# A helical minibinder against EutP: matching side chains to a mixed surface

The target was EutP, an ethanolamine utilization protein from Thermodesulfobacteriota. Its site combined prolines, leucines and aromatic rings with serines, charged groups and exposed backbone. A binder therefore had to cover nonpolar surface without burying polar groups that lacked partners.

Target sequence: MKKMMLVGETRSGKSSLIKALSDGEYIPRRAMAVEYYGQFINTPGEFLENSRFYHALITSSADCQILALVLDATRKSSLFPPLFVSMFNRKIVGVVTNINASTADVGRAEQFLRSAGAKVVVCVCAESGEGLDSLREMLN

Starting binder sequence: QMTEKEEFQEIFKQISDITPDMSDEDLEEYDKEYHSALDTLDFEKFKEAMSKVIEKFEEKRKKQ

Computed backbone of the complex, before any changes:
């Protein structure tokens, strides 16, 4: 069984994704700390939002096989710098969330994730379950 | 000659060398400048902006 670390800004859907992939039992803590839950490593959005915390992301990524870059499809900008994945020596997946929202622009979100260096991008809706099987297969 | 991946890694190594020594005020300023540098999908522009930011805070570090 492989472990996935999730990186994304606050409210990008990381916790909802963990809940959907782990049978609805995950309850995120309200602490600025990395959380380990089953196959998942949830990182605070603040660790992406403030580049001085990128060392914590690098350190925690040693515990995972898969790094997921999570971006909400309604965002008009990205906090992932170009080539962001270069900091990590892990398999990368881009995850676009909230794809059914009225203001979603999946193409824009995919472009942001590809600019960050994600070559594989999966589009998901945690509420409907759309796209989650691709992530479950990577976790096997 | 360095690849773009190696250039990105070098930027972050330099940032990791200087940020632990920054005051709270300097960190807030650094974060604002970093977010201003994030505006493009263009690595060359990001690299140029970050080079200036790193040089600025390296100079502040030496004067302390």

The 64-residue binder met the site through three helices and a loop. All structures were models, and every statement about binding is a prediction from the modeled interface, not a measurement. Each trial was compared with the current lead, initially the starting design.

## Trial 1: Q9Y, F12V and L38Y

Combining Q9Y and F12V in helix 1 with L38Y in helix 2 was predicted to weaken binding. Originally, binder Q9 hydrogen-bonded to the backbone of target S86, F12 lay against target Y54 and M87, and L38 against target L79 and P81. The variant could not be placed reliably, leaving its contacts and the responsible substitution unknown. All three were discarded.

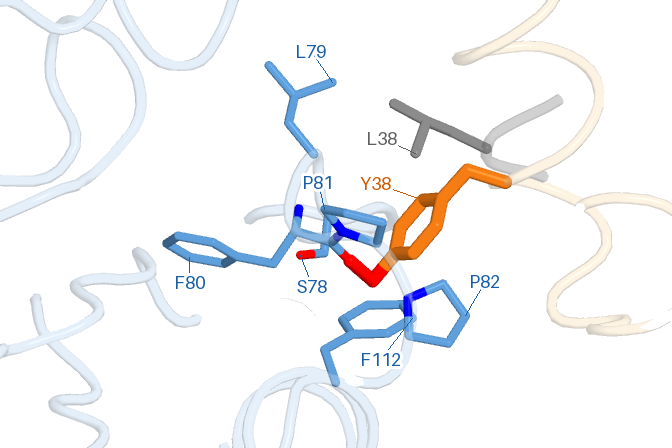
L38Y near target L79, P81 and P82, with the old side chain gray, the new one orange and target residues blue. In every panel, a dashed line is a polar contact in that particular model; a bond that most other predictions lack is treated as absent in the text.

## Trial 2: L41P

L41P, in the loop after helix 2, was predicted to stabilize the complex. Leucine had rested on target F112, whereas proline only grazed target P82 and S115. Binder F43, however, gained contact with target P82. Proline restricts the backbone and may have settled the loop in a shape that suited its neighbors. This variant became the current lead.

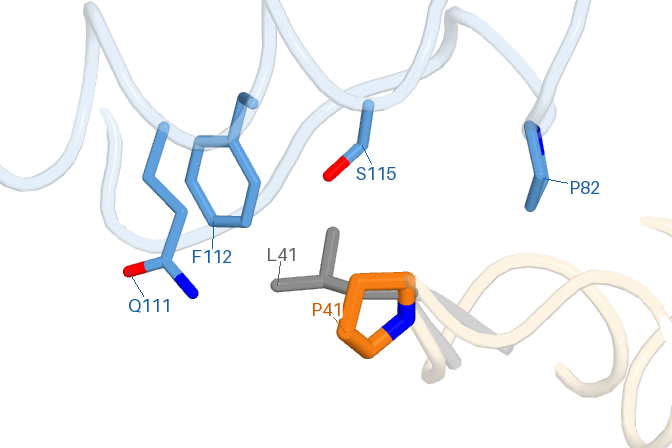
L41P beside target P82, Q111, F112 and S115.

## Trial 3: Y34N

The helix 2 substitution Y34N scored far below the current lead. Tyrosine had fitted against target S51 and Y54 and hydrogen-bonded to the latter. With asparagine, no dependable binding arrangement emerged. The shorter side chain may have been unable to reach across the interface, and tyrosine stayed.

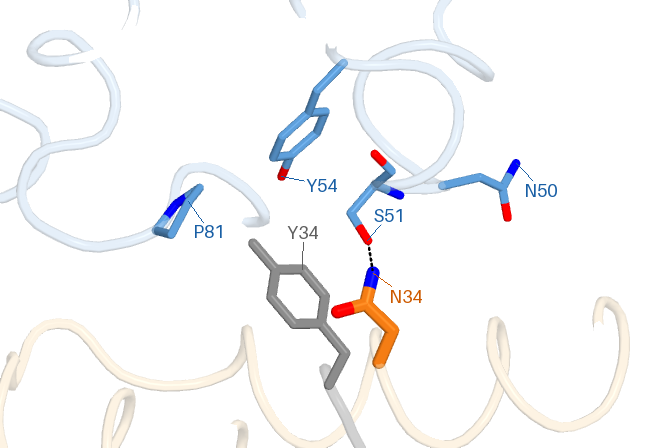
Y34N with target N50, S51, Y54 and P81.

## Trial 4: Q9L

With Q9L in helix 1, the binder was predicted to bind much more tightly. Glutamine's hydrogen bond to the backbone of target S86 gave way to leucine packing against the same residue. Leucine favors helices and is easier to strip of water, which may have outweighed the lost bond. It was carried forward.

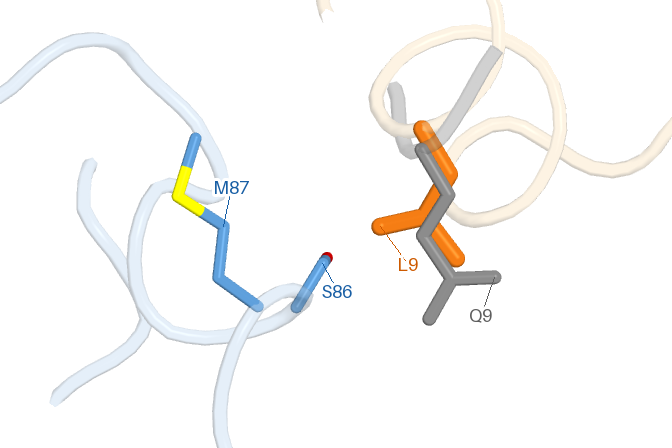
Q9L next to target S86 and M87.

## Trial 5: D31L

D31L in helix 2 was computed to be strongly unfavorable. Aspartate had only brushed target N50, while leucine pressed against it. The closer contact plausibly covered a polar amide without offering it a hydrogen-bond partner. Aspartate was retained.

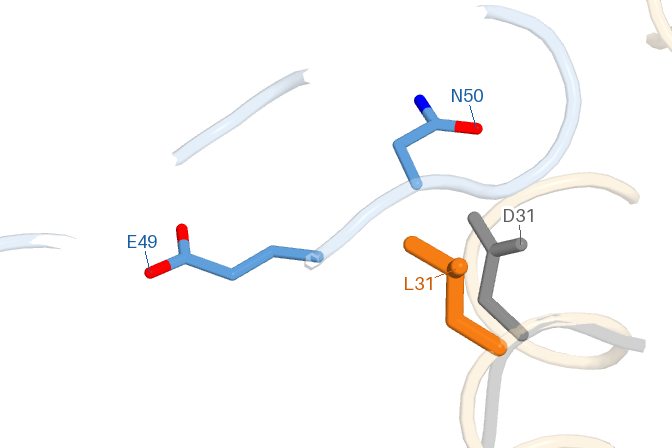
D31L near target E49 and N50.

## Trial 6: E4R

E4R, early in helix 1, was expected to hurt considerably. Arginine made fuller contact with target L83 than glutamate had, but binder L9 lost its contact with target S86. The longer, oppositely charged side chain may have disturbed the seating of the helix. The current lead stood.

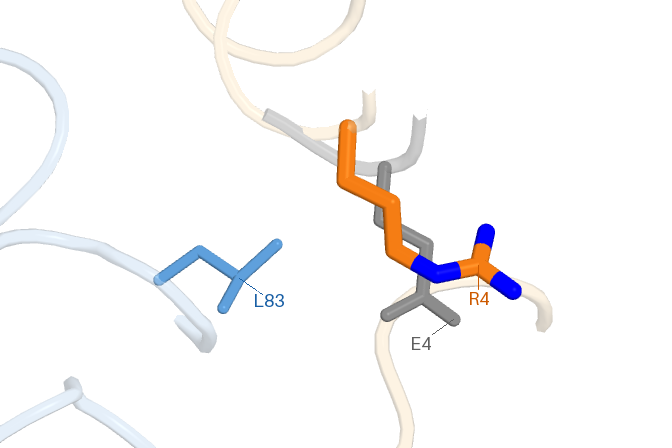
E4R alongside target L83.

## Trial 7: K5S

Shortening a helix 1 side chain with K5S was predicted to destabilize the complex substantially. Lysine had lain against target S86, and serine formed a hydrogen bond to it instead. That bond apparently did not repay the loss of lysine's hydrocarbon stem, and serine is also a poorer helix former. Lysine remained.

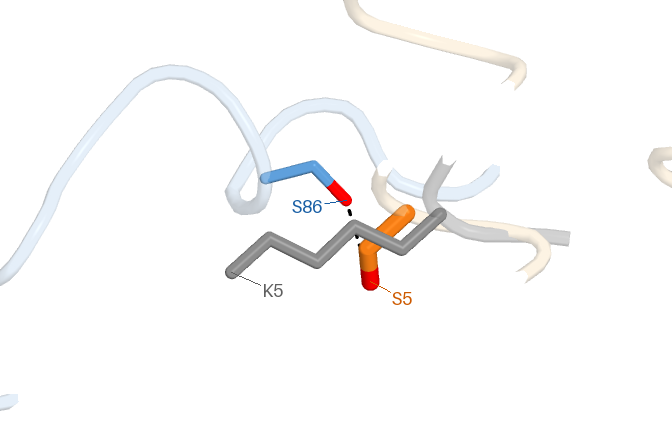
K5S facing target S86.

## Trial 8: Y34R, L38A and F46Y

Y34R and L38A in helix 2, together with F46Y in helix 3, scored above the current lead. Arginine gave up tyrosine's contacts with target Y54 and hydrogen-bonded to target S51 and the backbone of L48 and E49. Its reach and multiple donors, which asparagine could not match, seemed suited to this polar patch. Binder A38 still touched target L79 and P81, and Y46 kept the ring contact with target P81 and P82.

Elsewhere, binder F12 gained target H55 and I58, and binder T19 met target S51, to which binder Y30 lost its hydrogen bond. No substitution could be credited alone, and all three entered the current lead.

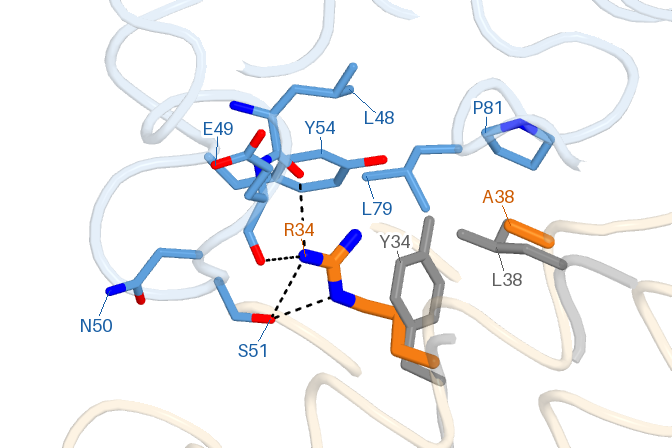
Y34R and L38A with target L48, E49, S51, Y54, L79 and P81.

## Trial 9: F12L

The F12L variant, altered in helix 1, was predicted to bind more weakly. Phenylalanine had spanned target Y54, H55, I58 and M87, but leucine reached only Y54 and M87. Binder A38 also parted from target L79. Hydrophobicity alone seemed insufficient where a broad ring had fitted, and F12 was kept.

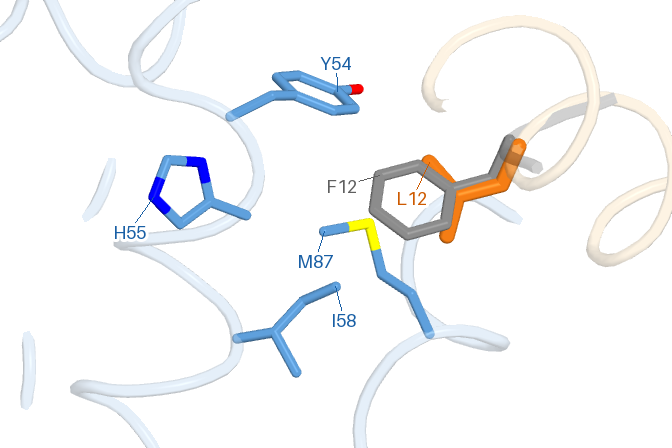
F12L among target Y54, H55, I58 and M87.

## Trial 10: I15M, S16F and T19L

Together, I15M, S16F and T19L in helix 1 left predicted binding essentially unchanged. Isoleucine had skimmed target S51, whereas methionine reached target Y54. Phenylalanine replaced serine's hydrogen bond to target H55 with packing on Y54 and H55, and leucine, like threonine, contacted target S51. Gains and losses may have canceled, and the set was not adopted.

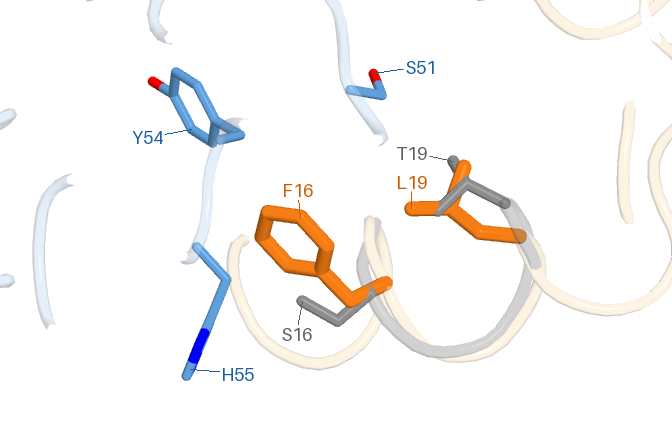
S16F and T19L near target S51, Y54 and H55.

## Trial 11: S16F

On its own, S16F was computed to be unfavorable. The ring lay against target H55 and I58 at the cost of serine's hydrogen bond to H55. Binder F12 lost target H55, T19 lost target S51, and R34 lost its bond to the backbone of target L48. The added bulk probably displaced useful neighboring contacts, and serine stayed.

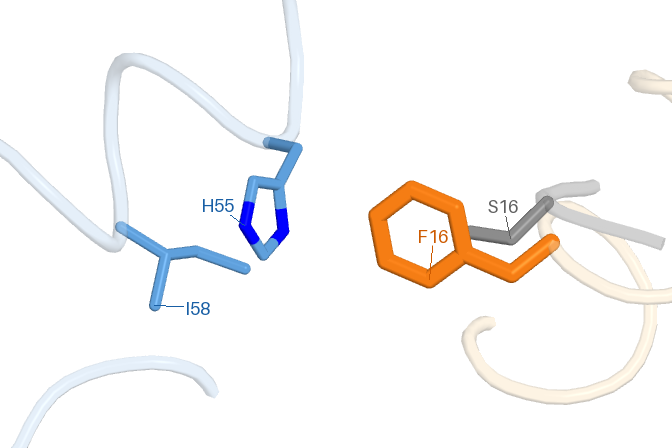
S16F against target H55 and I58.

## Trial 12: F8L, D24I and D39N

F8L in helix 1, D24I in helix 2 and D39N in the following loop were predicted to weaken binding greatly. Binder F8 had covered target P81, L83, F84, S86 and M87. Binder D24 had formed a salt bridge with target R52, while D39 touched target S77 and hydrogen-bonded to the backbone of S78. The variant's placement was too uncertain to show new contacts or to separate the loss of the ring from the loss of the charges. None was kept.

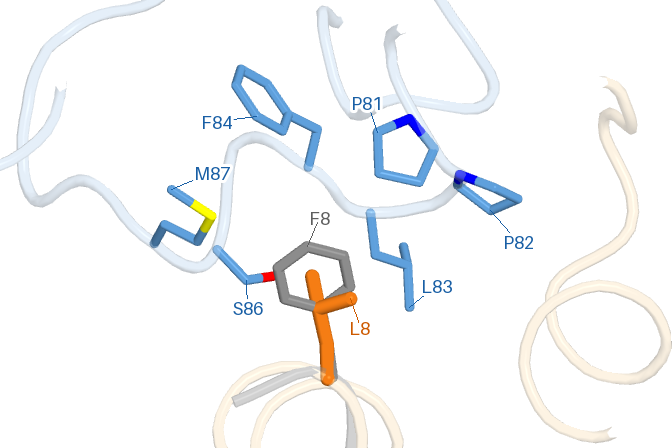
F8L with target P81, P82, L83, F84, S86 and M87.

## Trial 13: F8N, D42Y and Y46F

F8N in helix 1, D42Y in the loop and Y46F in helix 3 together scored far below the current lead. Asparagine retained only a glancing contact with target L83 from phenylalanine's broad footprint. Position 42 traded a marginal contact with target P82 for one with Q111, and position 46 stayed on target P81 and P82.

The binder also shifted: F12 moved from target Y54 and H55 to L83 and S86, K5 left target S86, and R34 bonded to the backbone of target L79. Losing the F8 ring was a plausible cause, though it was not isolated. The set was rejected.

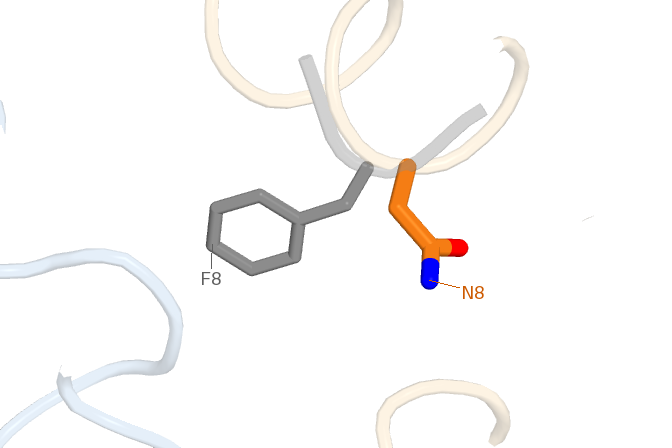
F8N, with the old binder laid onto the new pose and no target residue close enough to be drawn.

## Trial 14: I15M

Tested alone, I15M was expected to help. As in trial 10, methionine reached target Y54, where isoleucine had merely skimmed target S51. Binder T19 lost target S51 and A38 lost target L79, but fitting a flexible, sulfur-containing chain against an aromatic ring apparently compensated. The variant became the current lead.

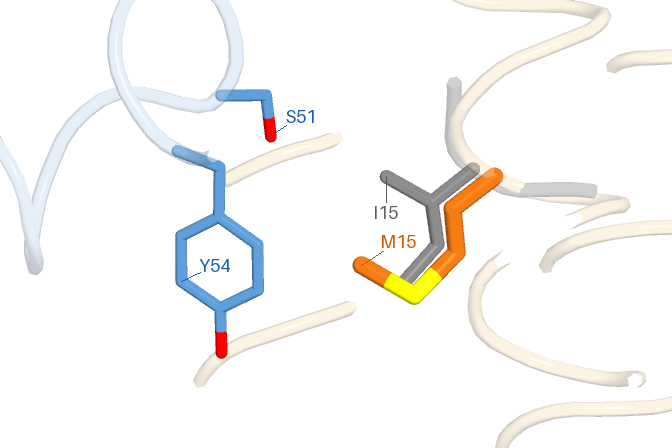
I15M beside target S51 and Y54.

## Trial 15: S16F, L27E and K45V

S16F in helix 1, L27E in helix 2 and K45V in helix 3 were jointly predicted to destabilize the complex. Glutamate preserved leucine's contact with target R52 and added a salt bridge, while neither residue at position 45 engaged the target consistently. F16 again exchanged the hydrogen bond to target H55 for packing on Y54 and H55.

Binder F12 lost target H55, and R34 lost its bonds to target L48 and S51, though it now rested against S51. This resemblance to trial 11 suggested crowding by F16 and left the value of the salt bridge unresolved. The current lead was unchanged.

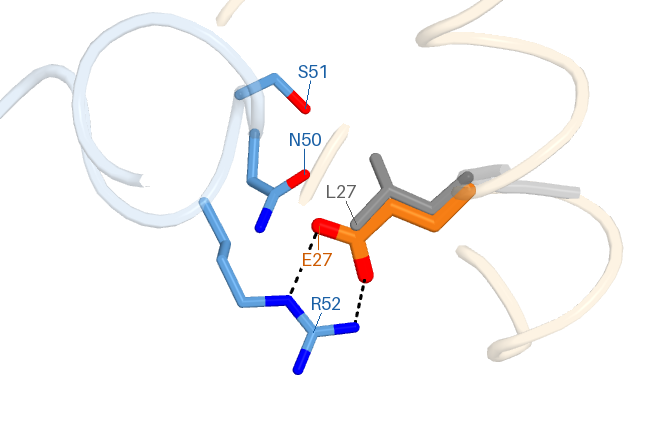
L27E near target N50, S51 and R52.

## Trial 16: F43K

F43K in helix 3 was predicted to make binding much weaker. Lysine still contacted target P82 and L83, but presumably matched this nonpolar surface less well than a flat, uncharged ring. Although binder P41 gained target F112, binder F12, M15 and T40 lost target H55, Y54 and P82, respectively. Phenylalanine was retained.

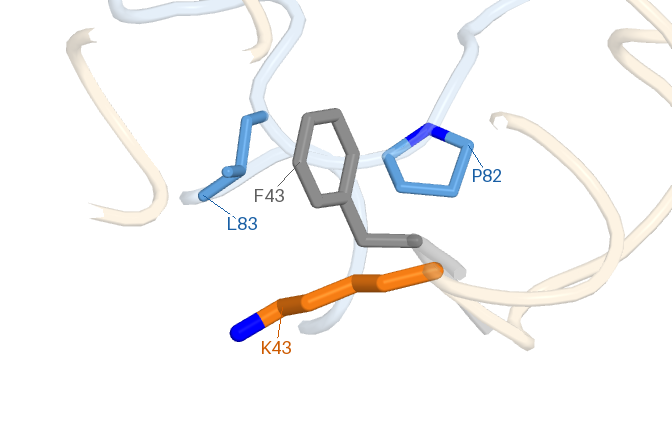
F43K against target P82 and L83.

## The final design

The best design came from trial 14 and carried Q9L, I15M, Y34R, L38A, L41P and F46Y. Its interface was modeled with confidence, and it was predicted to bind much more tightly than the starting binder.

Final binder sequence: QMTEKEEFLEIFKQMSDITPDMSDEDLEEYDKERHSAADTPDFEKYKEAMSKVIEKFEEKRKKQ

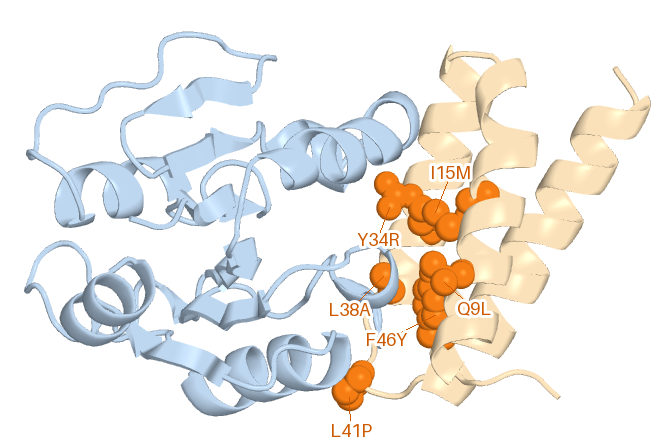
The final complex, with the target pale blue, the binder pale orange and side chains that differ from the start as orange spheres.

## What this target wants from a binder

The predictions favored aromatic rings over the nonpolar surface: binder F12 across target Y54, H55, I58 and M87, and F43 on target P82 and L83. Binder F8, against target P81, F84 and M87, and Y46, on the target's prolines, fitted the same pattern but were never changed alone. Around this core, the models preferred binder K5 and L9 against target S86, M15 against target Y54, and proline at loop position 41.

The polar region appeared to need polar partners. Binder R34, adopted together with A38 and Y46, reached the backbone of target L48 and E49, and binder D31 and H35 bonded nearby. A small S16 served target H55, while binder D24 paired with target R52 and D39 with the backbone of target S78.

The predictions argued against shrinking the central rings, a short side chain at binder position 34, bulk at 16, leucine at 31, serine at 5 and positive charge at 4 or 43. An added hydrogen bond or closer contact was no guarantee of a predicted gain, particularly when neighboring contacts were lost.